The target is a pyridoxamine 5'-phosphate oxidase N-terminal domain-containing protein.

Target sequence: MANRVEDHLTPGLYEEFLHERFVQLATVDAQSGGTNVASLSWVHAKDESTLLFAVDHRSRIIQNIEKQPLCSLSIIAGGSTYSISGNAHVVGQSSADVPVGLSIIRLDIDEVRDVMFYGAKIVTEPAFAKTYDEQAARNLDEQVMEELKKH

Starting minibinder sequence: GNAYTATFYNDDDKVVFEVDIVKNGNDLYKTLYVYPNADPDDDDDSGLVLYIVPIDEDEEFDPIDVGKGAVKQYYAENGLEYEDYTVTAERR

A model of the two together, with the target as the first chain:
Amino acid sequence: MANRVEDHLTPGLYEEFLHERFVQLATVDAQSGGTNVASLSWVHAKDESTLLFAVDHRSRIIQNIEKQPLCSLSIIAGGSTYSISGNAHVVGQSSADVPVGLSIIRLDIDEVRDVMFYGAKIVTEPAFAKTYDEQAARNLDEQVMEELKKH
Amino acid sequence: GNAYTATFYNDDDKVVFEVDIVKNGNDLYKTLYVYPNADPDDDDDSGLVLYIVPIDEDEEFDPIDVGKGAVKQYYAENGLEYEDYTVTAERR
């Protein structure tokens, strides 16, 4: 089935966002008006209509969504590729206990679209690894994901 | 304090790197910001890197030396030779 469109996360996508996931976020550049794409992983579904994610407090994403809150988040999951579009805004900052300065952003979902090109499916999803000490990575990830769940 | 920012200036006194440094338990967290156009107000590049290195919980550190360590690691990872910069550090 091509071009399936929903106004909320499907149950399968909601479950994908209960844990940290590699995703890409497209925003409108605040200065040029062109497209920016950034990769991120600290993302969590609050419910089927709401994603929360964390970016560095100096990230270009923050000024981009301040000027133009419409954005799209892409995830490769369930044998396909999905575009999740909506309005984003900053809802908070990480607490002082988190050793990196992060802004917490809420995406209010307007559209979830299967954007896989016809005649194809995804057979292998991307995997990623942190480049620093594994225990430090687990500790940081746990702290950030808990910050997201509080919002 | 456990939190500092080390700021790196080129020969024209323009900022080319900042390193936010936080000591938390037995780890130093170093967030490196890279400004290839020597303009921190133009932060549209992708020069944001996180380094985490061990440190003893009671060990003191020099934020200028830690900042230089982050920039040296960045240069090494990109196959570049470290240059000397004027570096200042400010407690947060």

Every structure and every judgment of binding here is predicted, and none is measured.

The first design makes two replacements in the binder's third strand, Y29→E and Y35→K. Y29 rests against target P99, and Y35 hydrogen-bonds to target R58. All told, this variant is predicted to bind far more weakly, so the starting sequence remains the working design. No reliable bound arrangement emerges. Glutamate is probably a poor partner for proline's nonpolar ring, and lysine may repel the arginine, but the two effects cannot be separated.

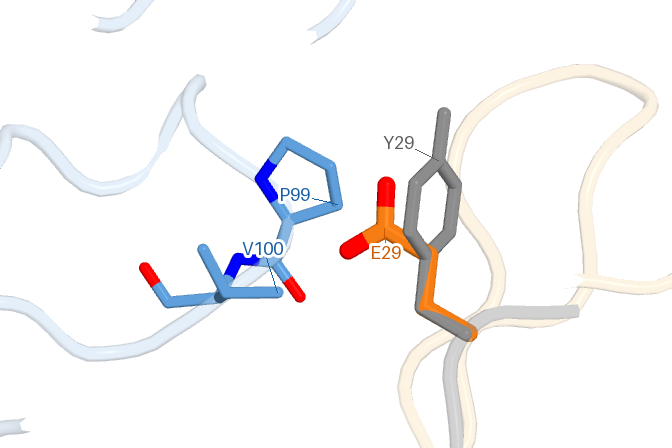
Y29→E, laid onto the earlier pose beside target P99 and V100, with the old side chain gray, the new one orange and target residues blue. Only one of the repeated predictions is pictured each time, with dashes for its possible hydrogen bonds; the discussion ignores those that don't recur across predictions.

Next come V22→I, Y33→E and D45→I. Binder V22 touches target P99, Y33 lies against target D56 and R58 while hydrogen-bonding to the former, and loop residue D45 grazes target R60. Swapped into the working design, these changes impair predicted binding and are dropped. The binder cannot be placed with confidence. One plausible cause is that E33 removes a ring and brings negative charge near target D56.

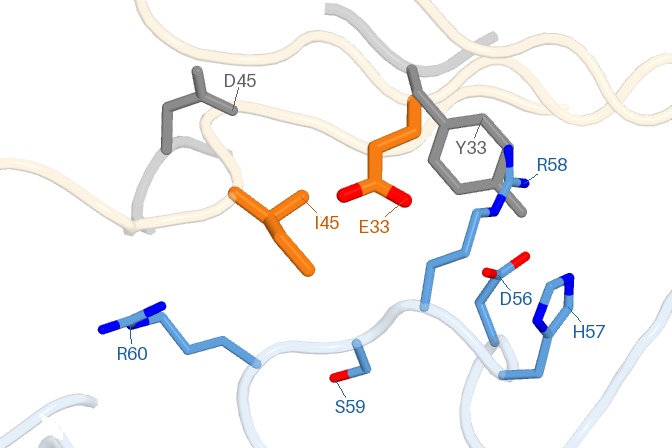
Y33→E and D45→I, with target residues D56 through R60.

L48→Q changes a fourth-strand residue that touches target D56, and the accompanying L80→E changes a loop residue with no lasting target contact. In the computational screen, the pair is predicted to leave binding about unchanged, and is not kept. Q48 still meets target D56 and E80 makes no steady contact, suggesting that position 48 need not be strictly hydrophobic.

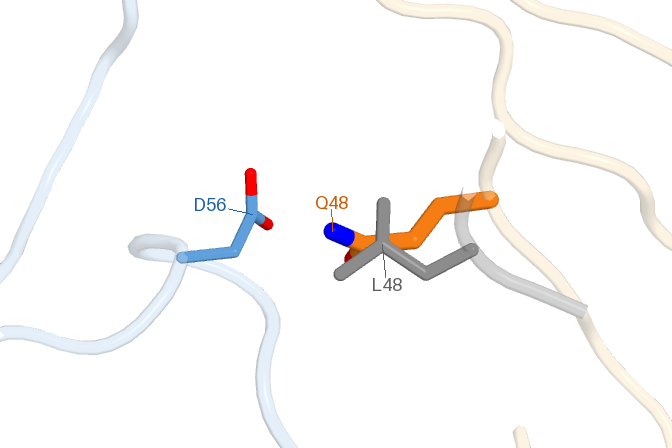
L48→Q beside target D56.

D44→Y replaces a binder loop aspartate that leans on target R60. The modelled variant looks like neither a better nor a worse binder than the working design, so D44 stays. The tyrosine hardly reaches the arginine, which implies that the original contact contributes little.

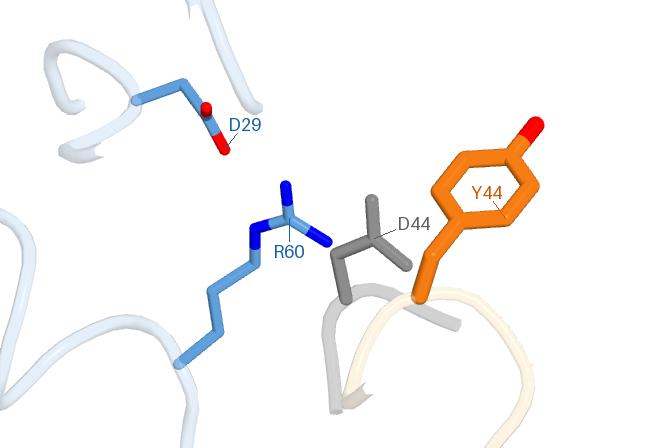
D44→Y, with target D29 and R60.

Binder I52, in the fourth strand, sits against target Y132 and the helix residue A136. Carrying I52→F, the binder is expected to bind far worse than the working design, and I52 stays. No dependable complex is predicted. Both side chains are hydrophobic, so the likely problem is shape: a rigid ring may not fit where the branched isoleucine does.

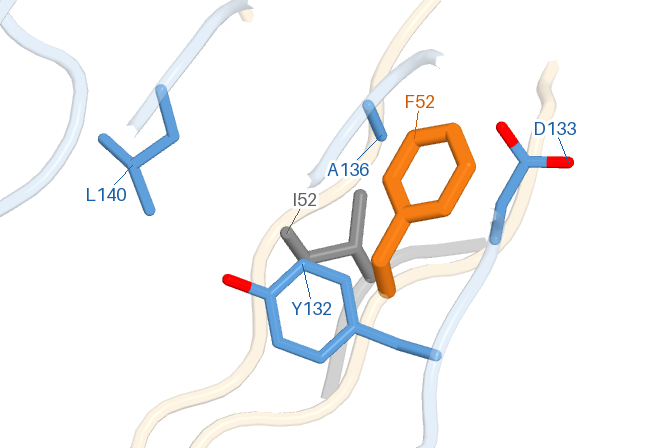
I52→F among target Y132, D133, A136 and L140.

Another design combines I52→F with E18→D and L48→M. Binder E18, in the second strand, forms a salt bridge with target R58, while L48 and I52 make the contacts just described. Checked in silico, the trio looks like a downgrade and is set aside. Its placement is again uncertain. F52 could suffice to explain the loss, so the separate effects of the shorter acid and the methionine remain unknown.

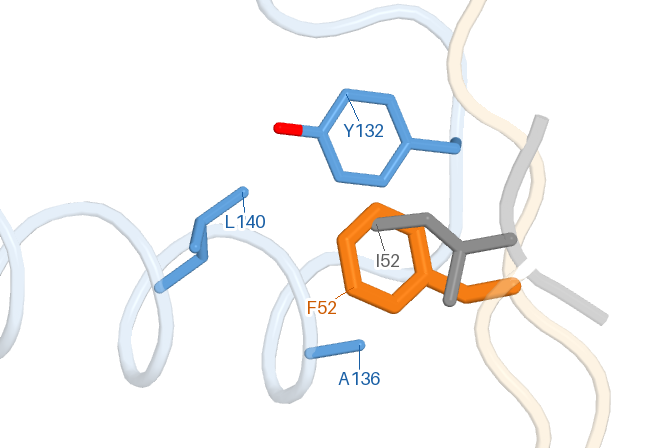
I52→F, with target Y132, A136 and L140.

N24→Q lengthens a second-strand side chain that touches target P99 and hydrogen-bonds to the backbone of target D97. All told, the variant is predicted to bind far more strongly, and it becomes the working design. Q24 keeps both contacts and adds a hydrogen bond to target Q143, probably because the extra methylene extends the amide's reach. Elsewhere, binder D20 bonds to target H57, binder T31 makes a backbone hydrogen bond to target R58, and binder L48 meets target S59, while binder Y33 lets go of target D56. The benefit may therefore extend beyond one bond.

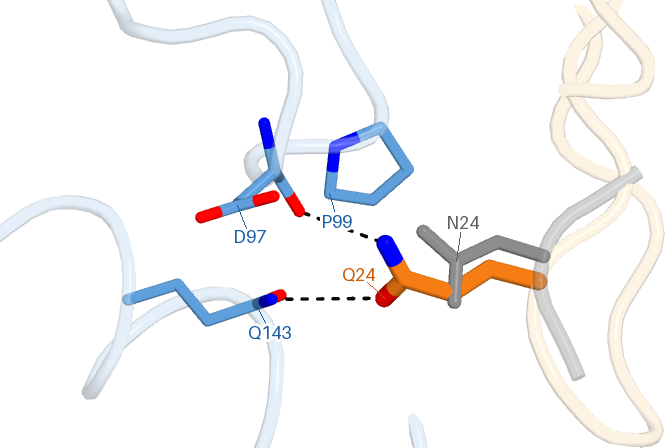
N24→Q, with target D97, P99 and Q143.

D27→Y and L48→I follow. Binder D27, in the third strand, only brushes target A136, while L48 touches target D56 and S59. Swapped into the working design, the pair boosts predicted binding, and both are carried forward. Y27 lies against target D133 and A136 and hydrogen-bonds to D133, whereas I48 touches only target D56. Binder Y33 and Y35 bond to target D56 and R58 respectively, and the recent bonds from binder D20 and T31 disappear. Trading an acid near target D133 for a hydrogen-bonding ring is an appealing explanation, though neither replacement is tested alone.

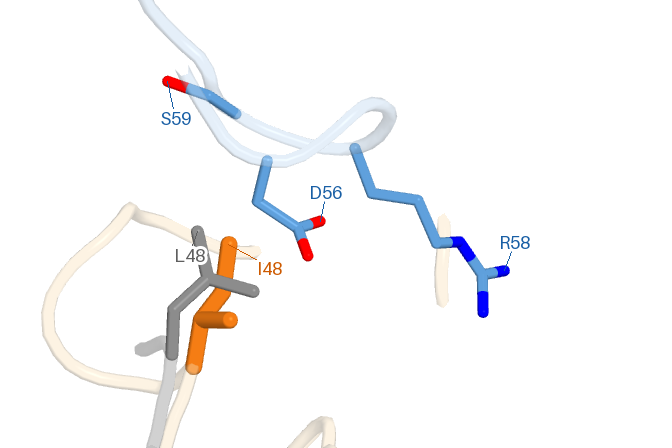
L48→I, with target D56, R58 and S59.

I48→H changes the binder's contact with target D56 again. The screen predicts weaker binding, so I48 stays. Histidine still touches that aspartate, but the neighboring binder loop changes partners: D45 loses target S59, and D44 gains a salt bridge with target R60. Since glutamine was tolerated here earlier, the ring's shape seems a likelier cause than its polarity.

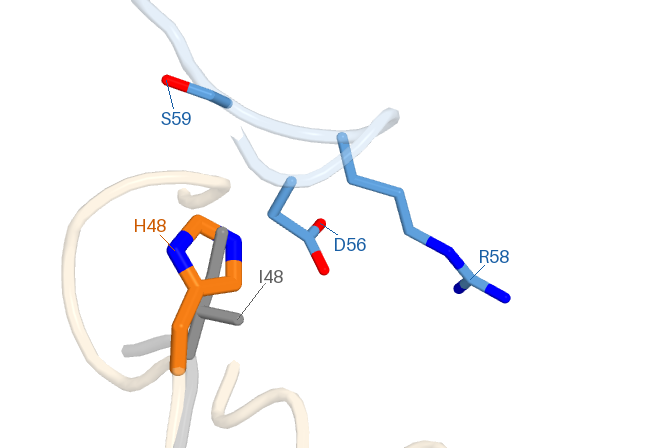
I48→H, with target D56, R58 and S59.

Y27→L and Y33→N replace two binder tyrosines, the first contacting target D133 and A136, the second target D56 and R58. In the prediction, this looks like a far worse binder than the working design, which keeps both rings. L27 retains only target A136 and N33 only target R58. Binder Y35 and D45 also lose hydrogen bonds, although D45 gains a salt bridge with target R60. The shorter side chains probably cannot supply the tyrosines' combination of packing and bonding to the aspartates.

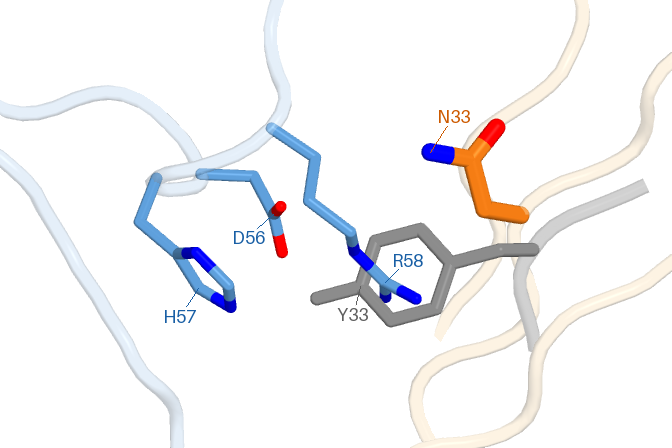
Y33→N, with target D56, H57 and R58.

V22→S alters the binder's second-strand contact with target P99, while Y27→I alters its contact with target D133 and A136. Carrying both, the binder is expected to bind far worse than the working design, and neither is kept. With no trustworthy pose to inspect, one can only infer that serine offers the proline too little nonpolar surface, or that isoleucine cannot stand in for tyrosine's ring and hydroxyl.

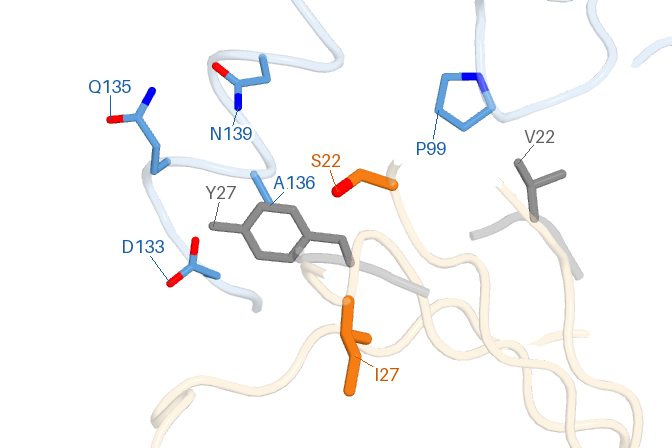
Y27→I and V22→S, with target P99, D133, Q135, A136 and N139.

D45→E lengthens a binder loop residue that now nestles against target S59 and hydrogen-bonds to it and to the backbone of target R60. Checked in silico, it looks like a wash, and D45 stays. E45 loses those bonds and merely skims target R60. The contacts do not explain why this costs so little.

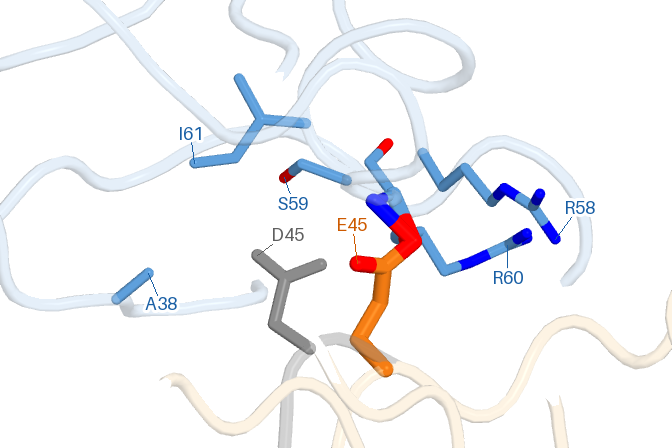
D45→E, with target A38 and R58 through I61.

The next design combines D20→L, L50→I and I52→L. Binder D20 scarcely reaches target H57, L50 lies against target V100 and Y132, and I52 meets target Y132 and A136. All told, the variant is computed to bind far more weakly and is discarded. The binder shifts, leaving L20 on target V100, I50 on target Y132 and L52 on target A136. Some contacts form elsewhere, but binder Q24 loses target P99 and binder Y27 loses target D133. Altered branching at 50 and 52 may spoil the fit, though L20 could also drive the shift.

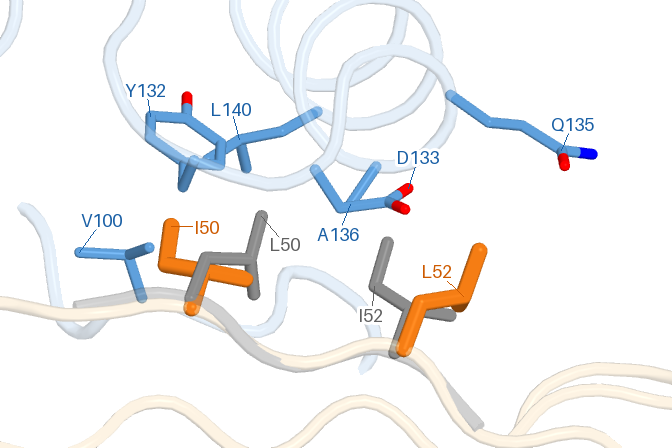
L50→I and I52→L, with the old binder laid onto the new pose near target V100, Y132 and A136.

Q24→R, Y35→F and D43→N come together. Binder Q24 contacts target D97, P99 and Q143, Y35 bonds to target R58, and loop residue D43 makes a backbone hydrogen bond to target R60. Swapped into the working design, the three boost predicted binding and are all kept. R24 gives up target P99 and Q143, but lies along target D97 and bonds to the backbones of both A96 and D97. F35 hardly touches target R58, N43 adds a bond to that residue's backbone, and binder Y29 gains target V100. Arginine's several donors may suit the target loop's carbonyls, but no single replacement can take the credit.

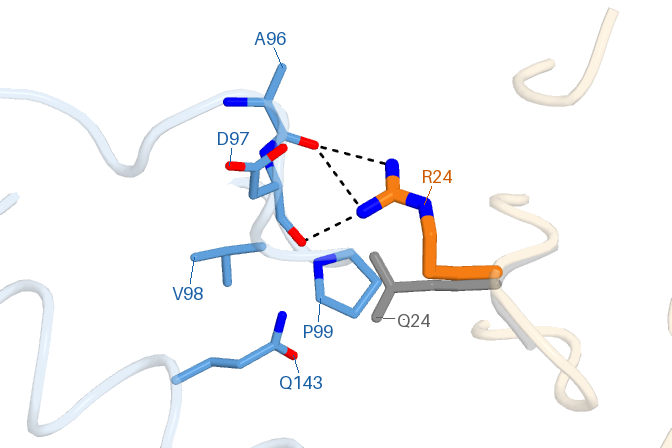
Q24→R, with target A96 through P99 and Q143.

R24→K and Y29→M replace that arginine and the binder ring covering target P99 and V100. In the screen, the pair is predicted to weaken binding and is not adopted. K24 bonds to the backbone of target D97 and touches P99 but loses A96, while M29 keeps only target P99. The lost bond, the reduced packing or both may be responsible.

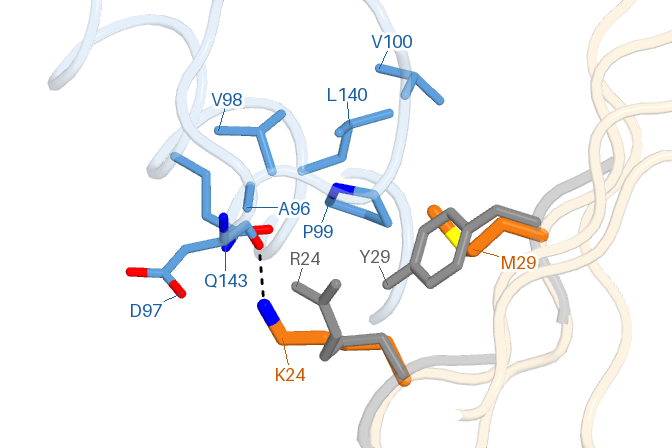
R24→K and Y29→M, with target A96 through V100, L140 and Q143.

The best design overall carries N24→R (by way of glutamine), D27→Y, Y35→F, D43→N and L48→I. It is predicted to bind far better than the start, with a confidently modelled interface.

Final sequence: GNAYTATFYNDDDKVVFEVDIVKRGNYLYKTLYVFPNADPDDNDDSGIVLYIVPIDEDEEFDPIDVGKGAVKQYYAENGLEYEDYTVTAERR

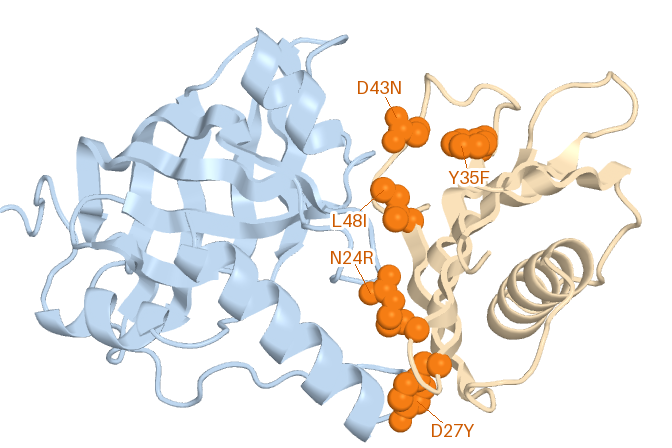
The final complex, with the target pale blue, the binder pale orange and side chains that differ from the start as orange spheres.

For this target, the predictions favor a binder sheet that combines closely fitted nonpolar side chains with hydrogen bonds to the target's loops. Facing target A96 through V100, they favor a long donor at binder position 24, glutamine or arginine, supported by V22 and Y29. Around target V100, Y132 and A136, they favor binder L50 and I52. Tyrosines at binder positions 27 and 33 offer a ring and a hydroxyl to target D133 and D56. Along target D56 through R60, the favored design adds the E18 salt bridge, a compact I48 and the polar loop residues N43 and D45, while binder positions 44 and 45 show some latitude and the hydroxyl at 35 appears dispensable.

The clearest things to avoid are phenylalanine at binder position 52 and histidine at 48, each predicted to hurt alone. Less directly, combined replacements argue against giving up the tyrosines at 27, 29 and 33, putting serine at 22, or changing the branching at 50 and 52.